User: A tyrosine in a helix marks this site on a RidA family protein from Actinomycetes, with a strand methionine nearby. The binder is a nanobody, numbered sequentially along its chain.

Target: MALSLDNLEAVLGEAGMSLAHLVRLNVCTTDVDLLLPHYGVPAARLAAAGVAPATTMLGVTRLAIPGRLVELEGTAAA

Starting binder: QVQLQESGGGLVQAGGSLRLSCAASGSDISNYYLGWYRQAPGKQRELLASINSDGSALYADSVKDRFTISRDNAKNTVYLQINSLKPEDTAVYYCNSYRFDYGRYLEPYWGQGTQVTVSS

The two are predicted to dock like this:
């Protein structure tokens, strides 16, 4: 749930792309230990899309929007 | 390189139980995140349970009182005990492993799956 790809997929769709175009995925979070055991969920969705982006999860002190637990940043190429 | 092989599926009556096994070869899995997933036809693969290297486990709300994940590092194997089975539990069950090293997502592996069919 916290690691939903829905928003990233929507943004990619506005640019005429899909999850299959992802080449890198960064996961920035204020609570790495909470998210690590759930990463198989987005991984399964990316595998179904036929893509394996280079992926890094980083702990940060805070995110720019107060109260946010996680932010996803994707890099896509057509 | 880790290879994962699921077993223990089959046909079972509603209310029954099965114990699924995920045997790993190629590398020691003690430092990996391991999980059990299932996929019914036409559905996305869903997480059922995962287990950390320290033995702590988490469960999907839909199965938390019926399913138990465990690991046996000496046998390089992860188990899923699935009790009180319902026809809705019919699916292919997959195990998955991955690790993070210096923040990087590494060595993702999926097994080929084992079919569980629950008859009413």
């Amino acid at each position: 749930m916290a690691l939903s790809l829905d928003n990233l997929e929507a943004v990619l769709g506005e640019a005429g792309m899909s999850l299959a175009h992802l080449v890198r995925l960064n996961v920035c979070t204020t609570d790495v230990d909470l998210l690590l055991p759930h990463y198989g969920v987005p991984a399964a969705r990316l595998a179904a899309a036929g893509v394996a982006p280079a992926t890094t999860m980083l702990g940060v002190t805070r995110l720019a929007i107060p109260g946010r637990l996680v932010e996803l940043e994707g890099t896509a190429a057509a | 390189q880790v290879q994962l092989q699921e077993s223990g599926g089959g046909l079972v009556q509603a209310g029954g139980s099965l114990r699924l096994s995920c045997a790993a070869s190629g590398s020691d899995i003690s430092n990996y995140y391991l999980g059990w997933y299932r996929q019914a036809p036409g559905k996305q693969r869903e997480l059922l349970a995962s287990i950390n290297s320290d033995g702590s486990a988490l469960y999907a709300d839909s199965v938390k009182d019926r399913f138990t994940i465990s690991r046996d590092n000496a046998k390089n194997t992860v188990y899923l005990q699935i009790n009180s089975l319902k026809p809705e539990d019919t699916a292919v069950y997959y195990c998955n492993s991955y690790r993070f090293d210096y923040g990087r997502y590494l060595e993702p592996y999926w097994g080929q799956g084992t079919q569980v069919t629950v008859s009413s």

Reply: All structures and binding effects here come from computation, not measurement. The binder's CDR3 spans the target's helical Leu36 and Tyr39 and strand residues Thr55 and Met57, while CDR1 and CDR2 meet target Pro37.

User: Is the F100Y variant likely to gain or lose affinity?

Reply: Likely to lose it. The binder's Phe100 rests against target Leu36, Tyr39 and Met57. An added hydroxyl may be costly to bury there, but the variant has no reliable pose to show it.

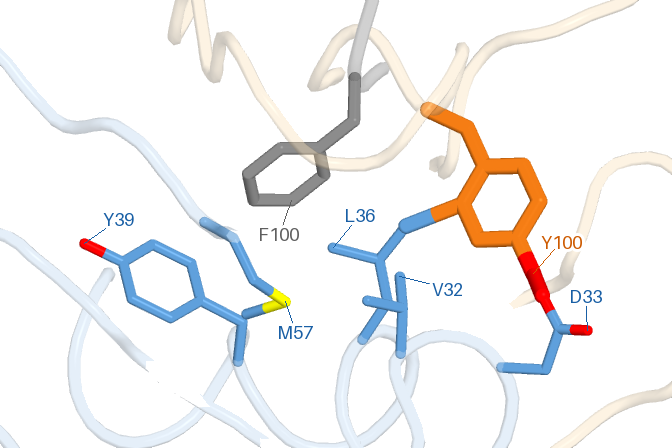
F100Y near target Leu36, Tyr39 and Met57, with the old side chain gray, the new one orange and target residues blue. Only one of the repeated predictions is pictured each time, with dashes for its possible hydrogen bonds; a bond that most other predictions lack is treated as absent in the text.

User: Is binding preserved, improved or reduced following Y33V, S50G, F100I and Y105N?

Reply: Predicted to be reduced, with the pose uncertain. The binder gives up three aromatic rings and Ser50's hydrogen bond to the target's Pro37 backbone, so no single mutation can be blamed.

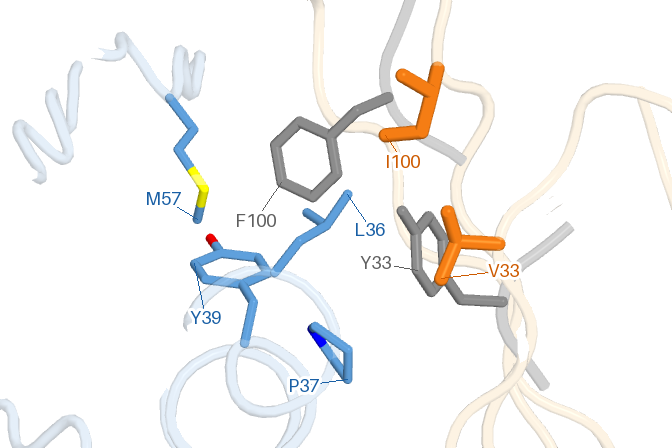
F100I and Y33V near target Leu36, Pro37 and Met57.

User: Should F100W bind worse than the current lead?

Reply: Yes, the prediction is worse. Tryptophan may be too bulky between target Leu36 and Met57, though the model cannot place it reliably.

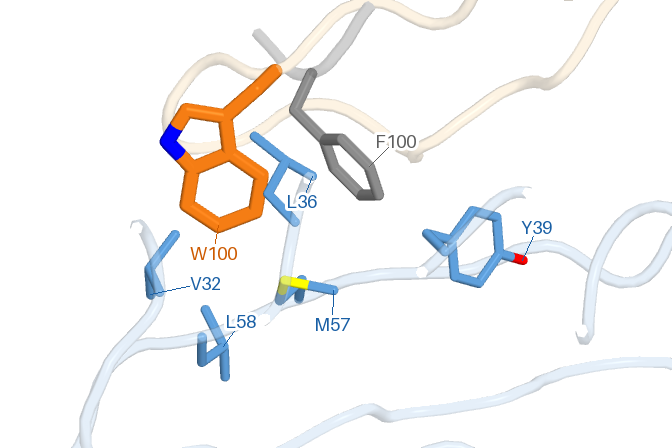
F100W near target Leu36, Tyr39 and Met57.

User: Are Y33H, S50E, L58I and Y98N a help, a hindrance or neither?

Reply: A large predicted hindrance, with no dependable pose. All four original residues contact target Pro37, and the binder's Tyr98 also lies against target Tyr39. Smaller or charged replacements plausibly suit this greasy patch poorly.

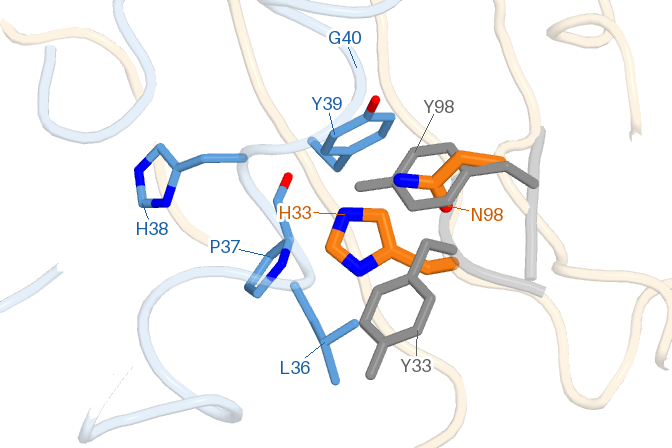
Y98N and Y33H, overlaid on the earlier pose, near target Leu36, Pro37 and Tyr39.

User: How would G103N change engagement with the target?

Reply: It weakens predicted engagement. The binder's Gly103 forms a main-chain hydrogen bond with target Met57. Glycine's flexibility may ease that pairing, but the variant's placement is unresolved.

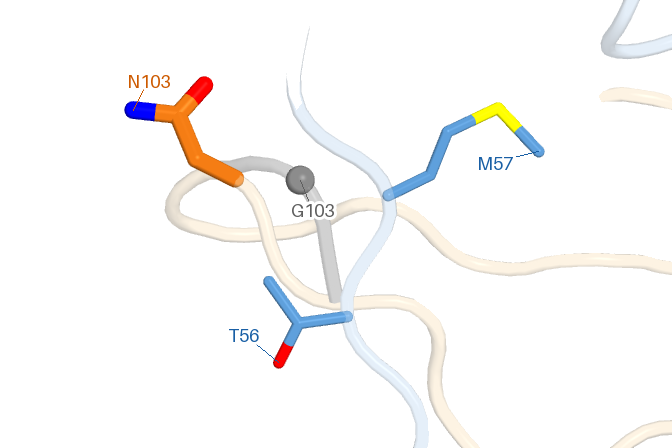
G103N near target Thr56 and Met57.

User: Are Y33R, Y98R, F100A and G103P likely to gain or lose affinity?

Reply: Likely to lose a great deal, and no clear pose emerges. Charges replace two binder rings by target Leu36, alanine removes a third, and proline lacks the amide hydrogen used in strand pairing. Any could contribute.

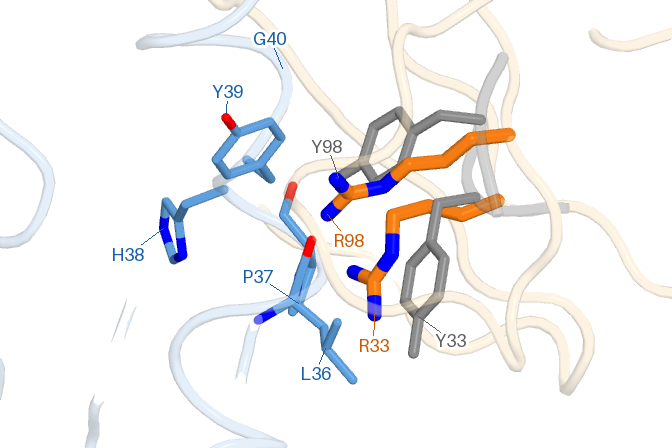
Y98R and Y33R, overlaid on the earlier pose, near target Leu36, Pro37 and Tyr39.

User: Do L58M, N96D, F100L and R104K preserve, improve or reduce binding?

Reply: They are expected to reduce it. The binder's Asn96 and Arg104 only graze the target, so altered packing at its Leu58 or Phe100 is a plausible cause, unconfirmed without a firm pose.

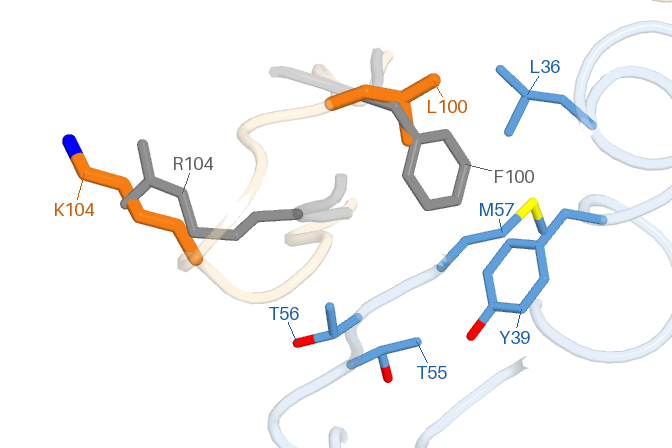
F100L and R104K near target Leu36, Thr55 and Met57.

User: Should the variant with S50L, F100M, G103F and Y105M bind worse?

Reply: Yes, worse in the model, which finds no settled arrangement. The binder loses Ser50's hydroxyl and two rings flanking target Tyr39, while gaining bulk beside the strand. Hydrophobic replacements evidently do not guarantee a fit.

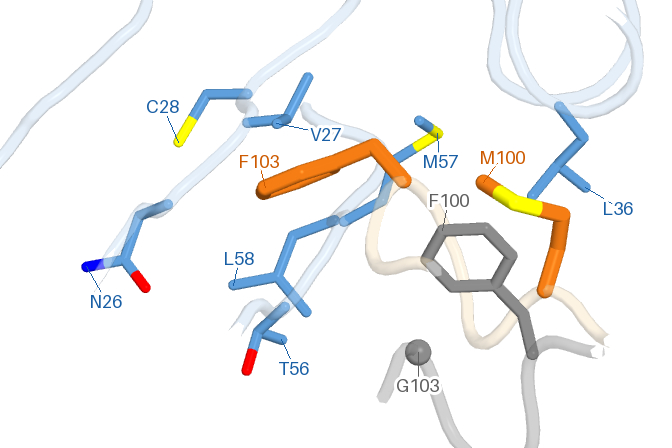
G103F and F100M, overlaid on the earlier pose, near target Leu36, Thr56 and Met57.

User: What is the verdict on Y33L, N52Q, L58F and F100Y?

Reply: A predicted hindrance. The first three reshape the binder around target Pro37, and the fourth already fares worse alone. An uncertain pose leaves their shares unknown.

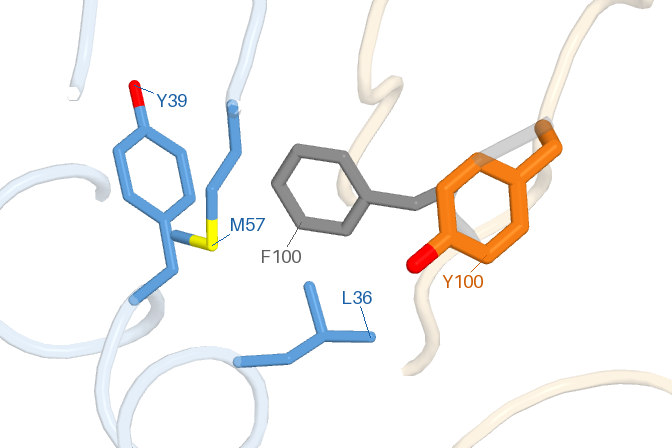
F100Y near target Leu36, Tyr39 and Met57.

User: How would S53P affect engagement?

Reply: It strengthens predicted engagement and becomes the current lead. Neither residue keeps steady contact with the target, so contacts do not explain the gain. Proline may stiffen the binder's CDR2.

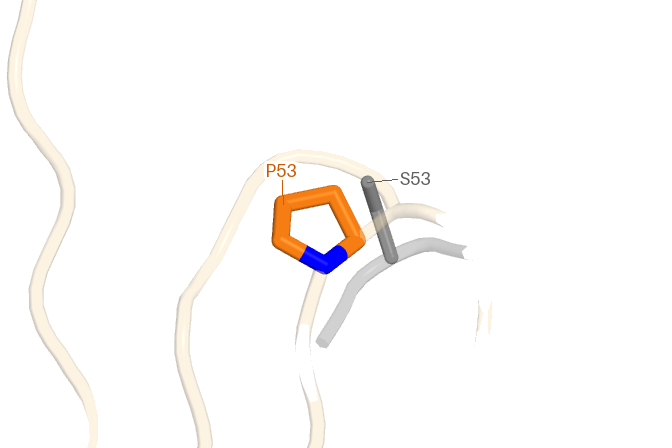
S53P, with no target residue close enough to draw.

User: With that carried forward, is Y98F likely to gain or lose affinity?

Reply: Likely to lose it sharply. The binder's Tyr98 hydrogen-bonds to the backbone of target Leu36, Pro37 and Tyr39. Phenylalanine lacks the hydroxyl, which this design seems to need, though the new pose is unreliable.

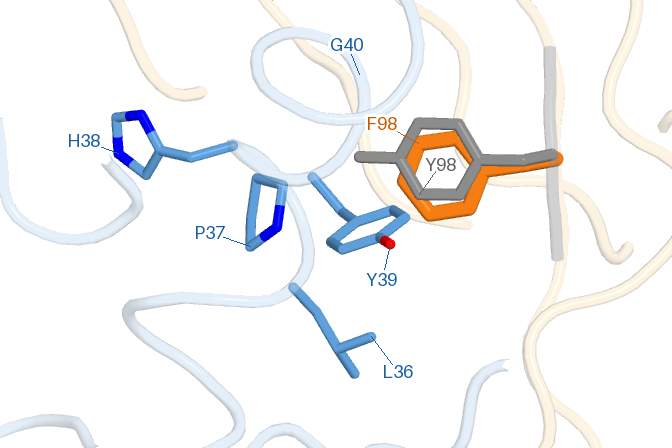
Y98F near target Leu36, Pro37 and Tyr39.

User: Is binding preserved, improved or reduced following Y105M?

Reply: Reduced, by prediction. Like the tyrosine, binder Met105 touches target Tyr39 and Thr55 and keeps the main-chain bond to Thr55. Binder Pro108 even gains contact with target Ala43. The contacts leave the loss unexplained, though methionine's flexibility may cost something.

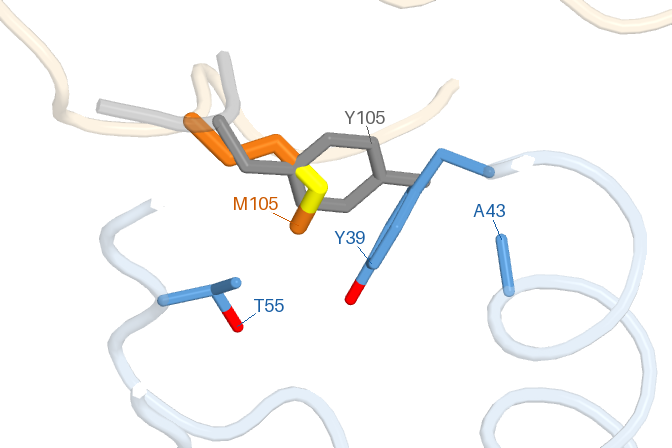
Y105M near target Tyr39, Ala43 and Thr55.

User: Should F100E bind worse than the current lead?

Reply: Yes, far worse as computed, with no trustworthy pose. Replacing the binder's ring with a carboxylate beside target Leu36 and Met57 probably means burying an unpaired charge.

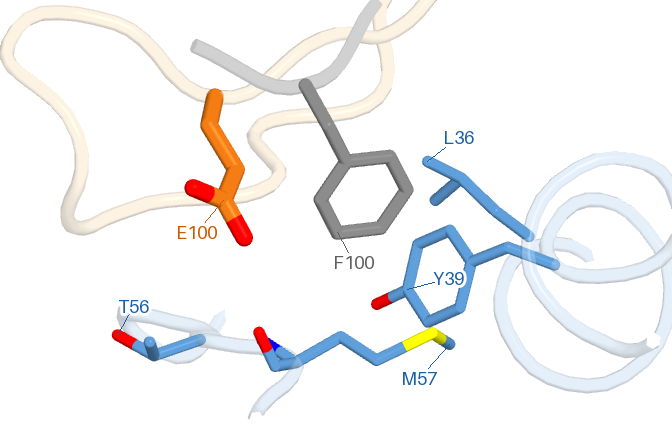
F100E near target Leu36, Tyr39 and Met57.

User: Do Y33F, N52L, L58R and Y98I help or hinder?

Reply: They hinder heavily in the prediction, leaving the pose in doubt. Binder position 98 loses its ring and hydrogen bonds, while arginine replaces a leucine lying against target Pro37 and His38. Their effects cannot be separated.

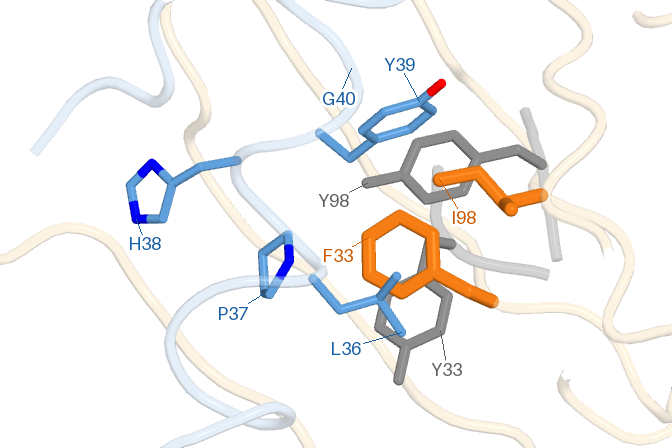
Y98I and Y33F near target Leu36, Pro37 and Tyr39.

User: How would S56G, Y98F, F100Y and Y105I change engagement?

Reply: They greatly strengthen predicted engagement, and all four enter the current lead. Binder Phe98 loses the hydrogen bonds but still covers target Leu36 and Tyr39. Binder Tyr100 trades target Tyr39 for Val32, keeps Leu36 and Met57, and hydrogen-bonds to the Met57 backbone. The binder's Ile105 retains the tyrosine's contacts, and its Gly56 makes no steady ones.

Elsewhere, binder Tyr37 gains a hydrogen bond to the target's Gly40 backbone and binder Trp110 reaches target Ala43, while binder Tyr33 leaves target Pro37. Y98F and F100Y each fare worse alone in earlier designs, so the mutations seem to depend on their context.

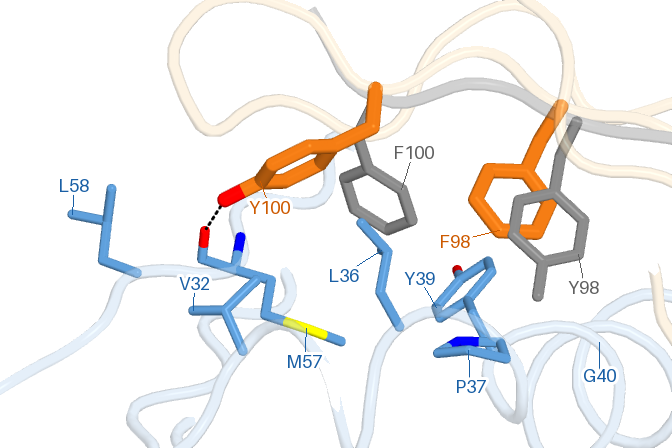
Y98F and F100Y near target Val32, Leu36, Tyr39 and Met57.

User: Are S50V, F98G, G103L and I105L likely to gain or lose affinity?

Reply: Likely to lose much of it, with no convincing pose. Glycine strips the binder's ring from target Leu36 and Tyr39, valine cannot make serine's side-chain hydrogen bond, and both strand-pairing residues change. The cause may be shared.

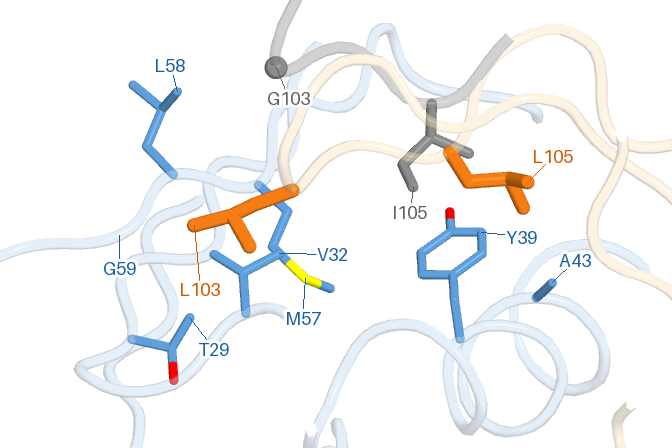
G103L and I105L, overlaid on the earlier pose, near target Tyr39 and Met57.

User: Does Y100L preserve, improve or reduce binding?

Reply: It greatly reduces predicted binding. Binder Leu100 keeps only target Leu36, losing Val32, Met57 and the hydrogen bond. Binder Ile105 picks up Met57 without making up the loss. Tyrosine's reach and hydroxyl probably both matter here.

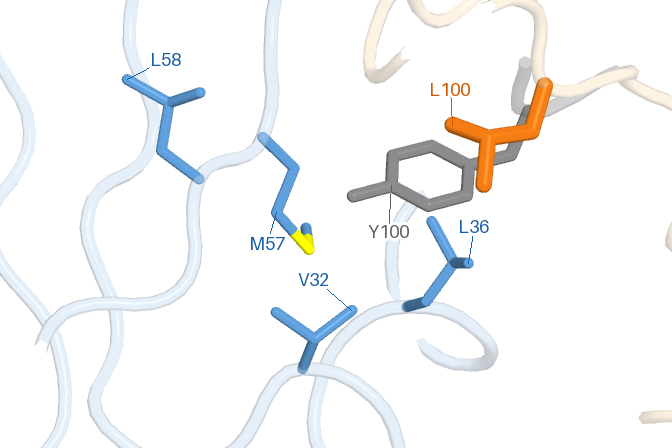
Y100L near target Val32, Leu36 and Met57.

User: Should the variant with S50F, Y100F, G103N and I105Y bind worse?

Reply: Yes, it is predicted to be far worse. Binder Phe50, Asn103 and Tyr105 add contacts with target Leu36, Leu58 and Met57 respectively, and both main-chain pairings survive. But binder positions 50 and 100 lose their hydrogen bonds, and Phe100 misses target Val32. Binder Tyr37 shifts its bond from target Gly40 to Pro37 and leaves Val41. The extra packing apparently cannot offset such losses.

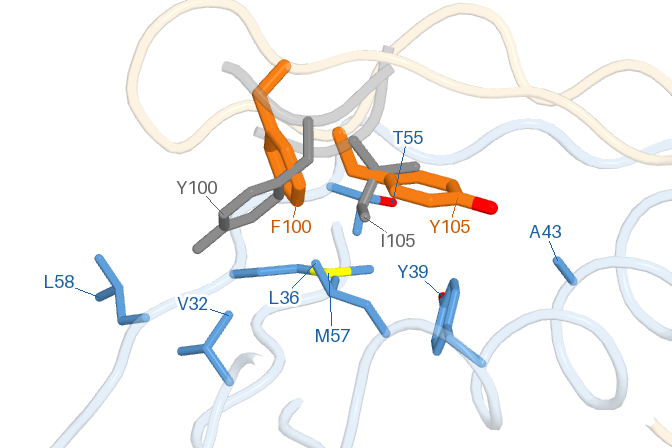
I105Y and Y100F near target Leu36, Tyr39, Thr55 and Met57.

User: Which design is best overall, and what does this target want?

Reply: The design with S53P, S56G, Y98F, F100Y and Y105I is predicted to bind far better than the start, with moderate confidence in its interface.

Final binder: QVQLQESGGGLVQAGGSLRLSCAASGSDISNYYLGWYRQAPGKQRELLASINPDGGALYADSVKDRFTISRDNAKNTVYLQINSLKPEDTAVYYCNSFRYDYGRILEPYWGQGTQVTVSS

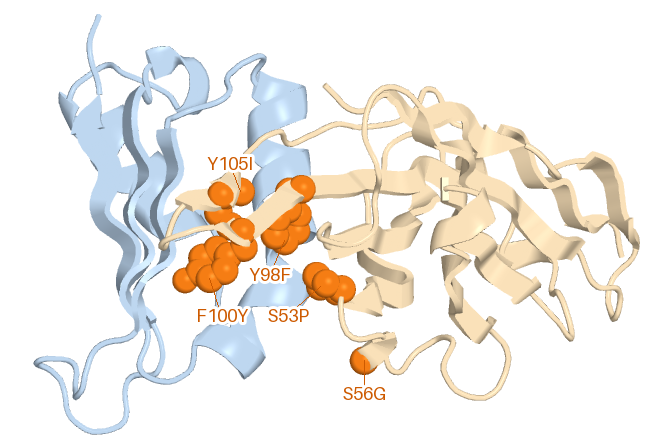
The final complex, with the target pale blue, the binder pale orange and mutated side chains as orange spheres.

The predictions favor a binder that covers the target's hydrophobic patch and hydrogen-bonds to its backbone. Binder position 98 suits an aromatic ring against target Leu36 and Tyr39. Position 100 suits a tyrosine reaching target Val32 and Met57, but only in the context of the accompanying mutations. Binder Gly103 and Ile105 pair with the target strand at Met57 and Thr55. Binder Ser50 supplies a small hydrogen-bond donor at target Pro37, framework Tyr37, Leu47 and Trp110 line the helix, and Pro53 helps without steady contact.

The predictions disfavor charge, leucine or tryptophan at binder position 100, and every tested design that removes the ring at 98 or the glycine at 103. They also warn against judging a combination by its single mutations.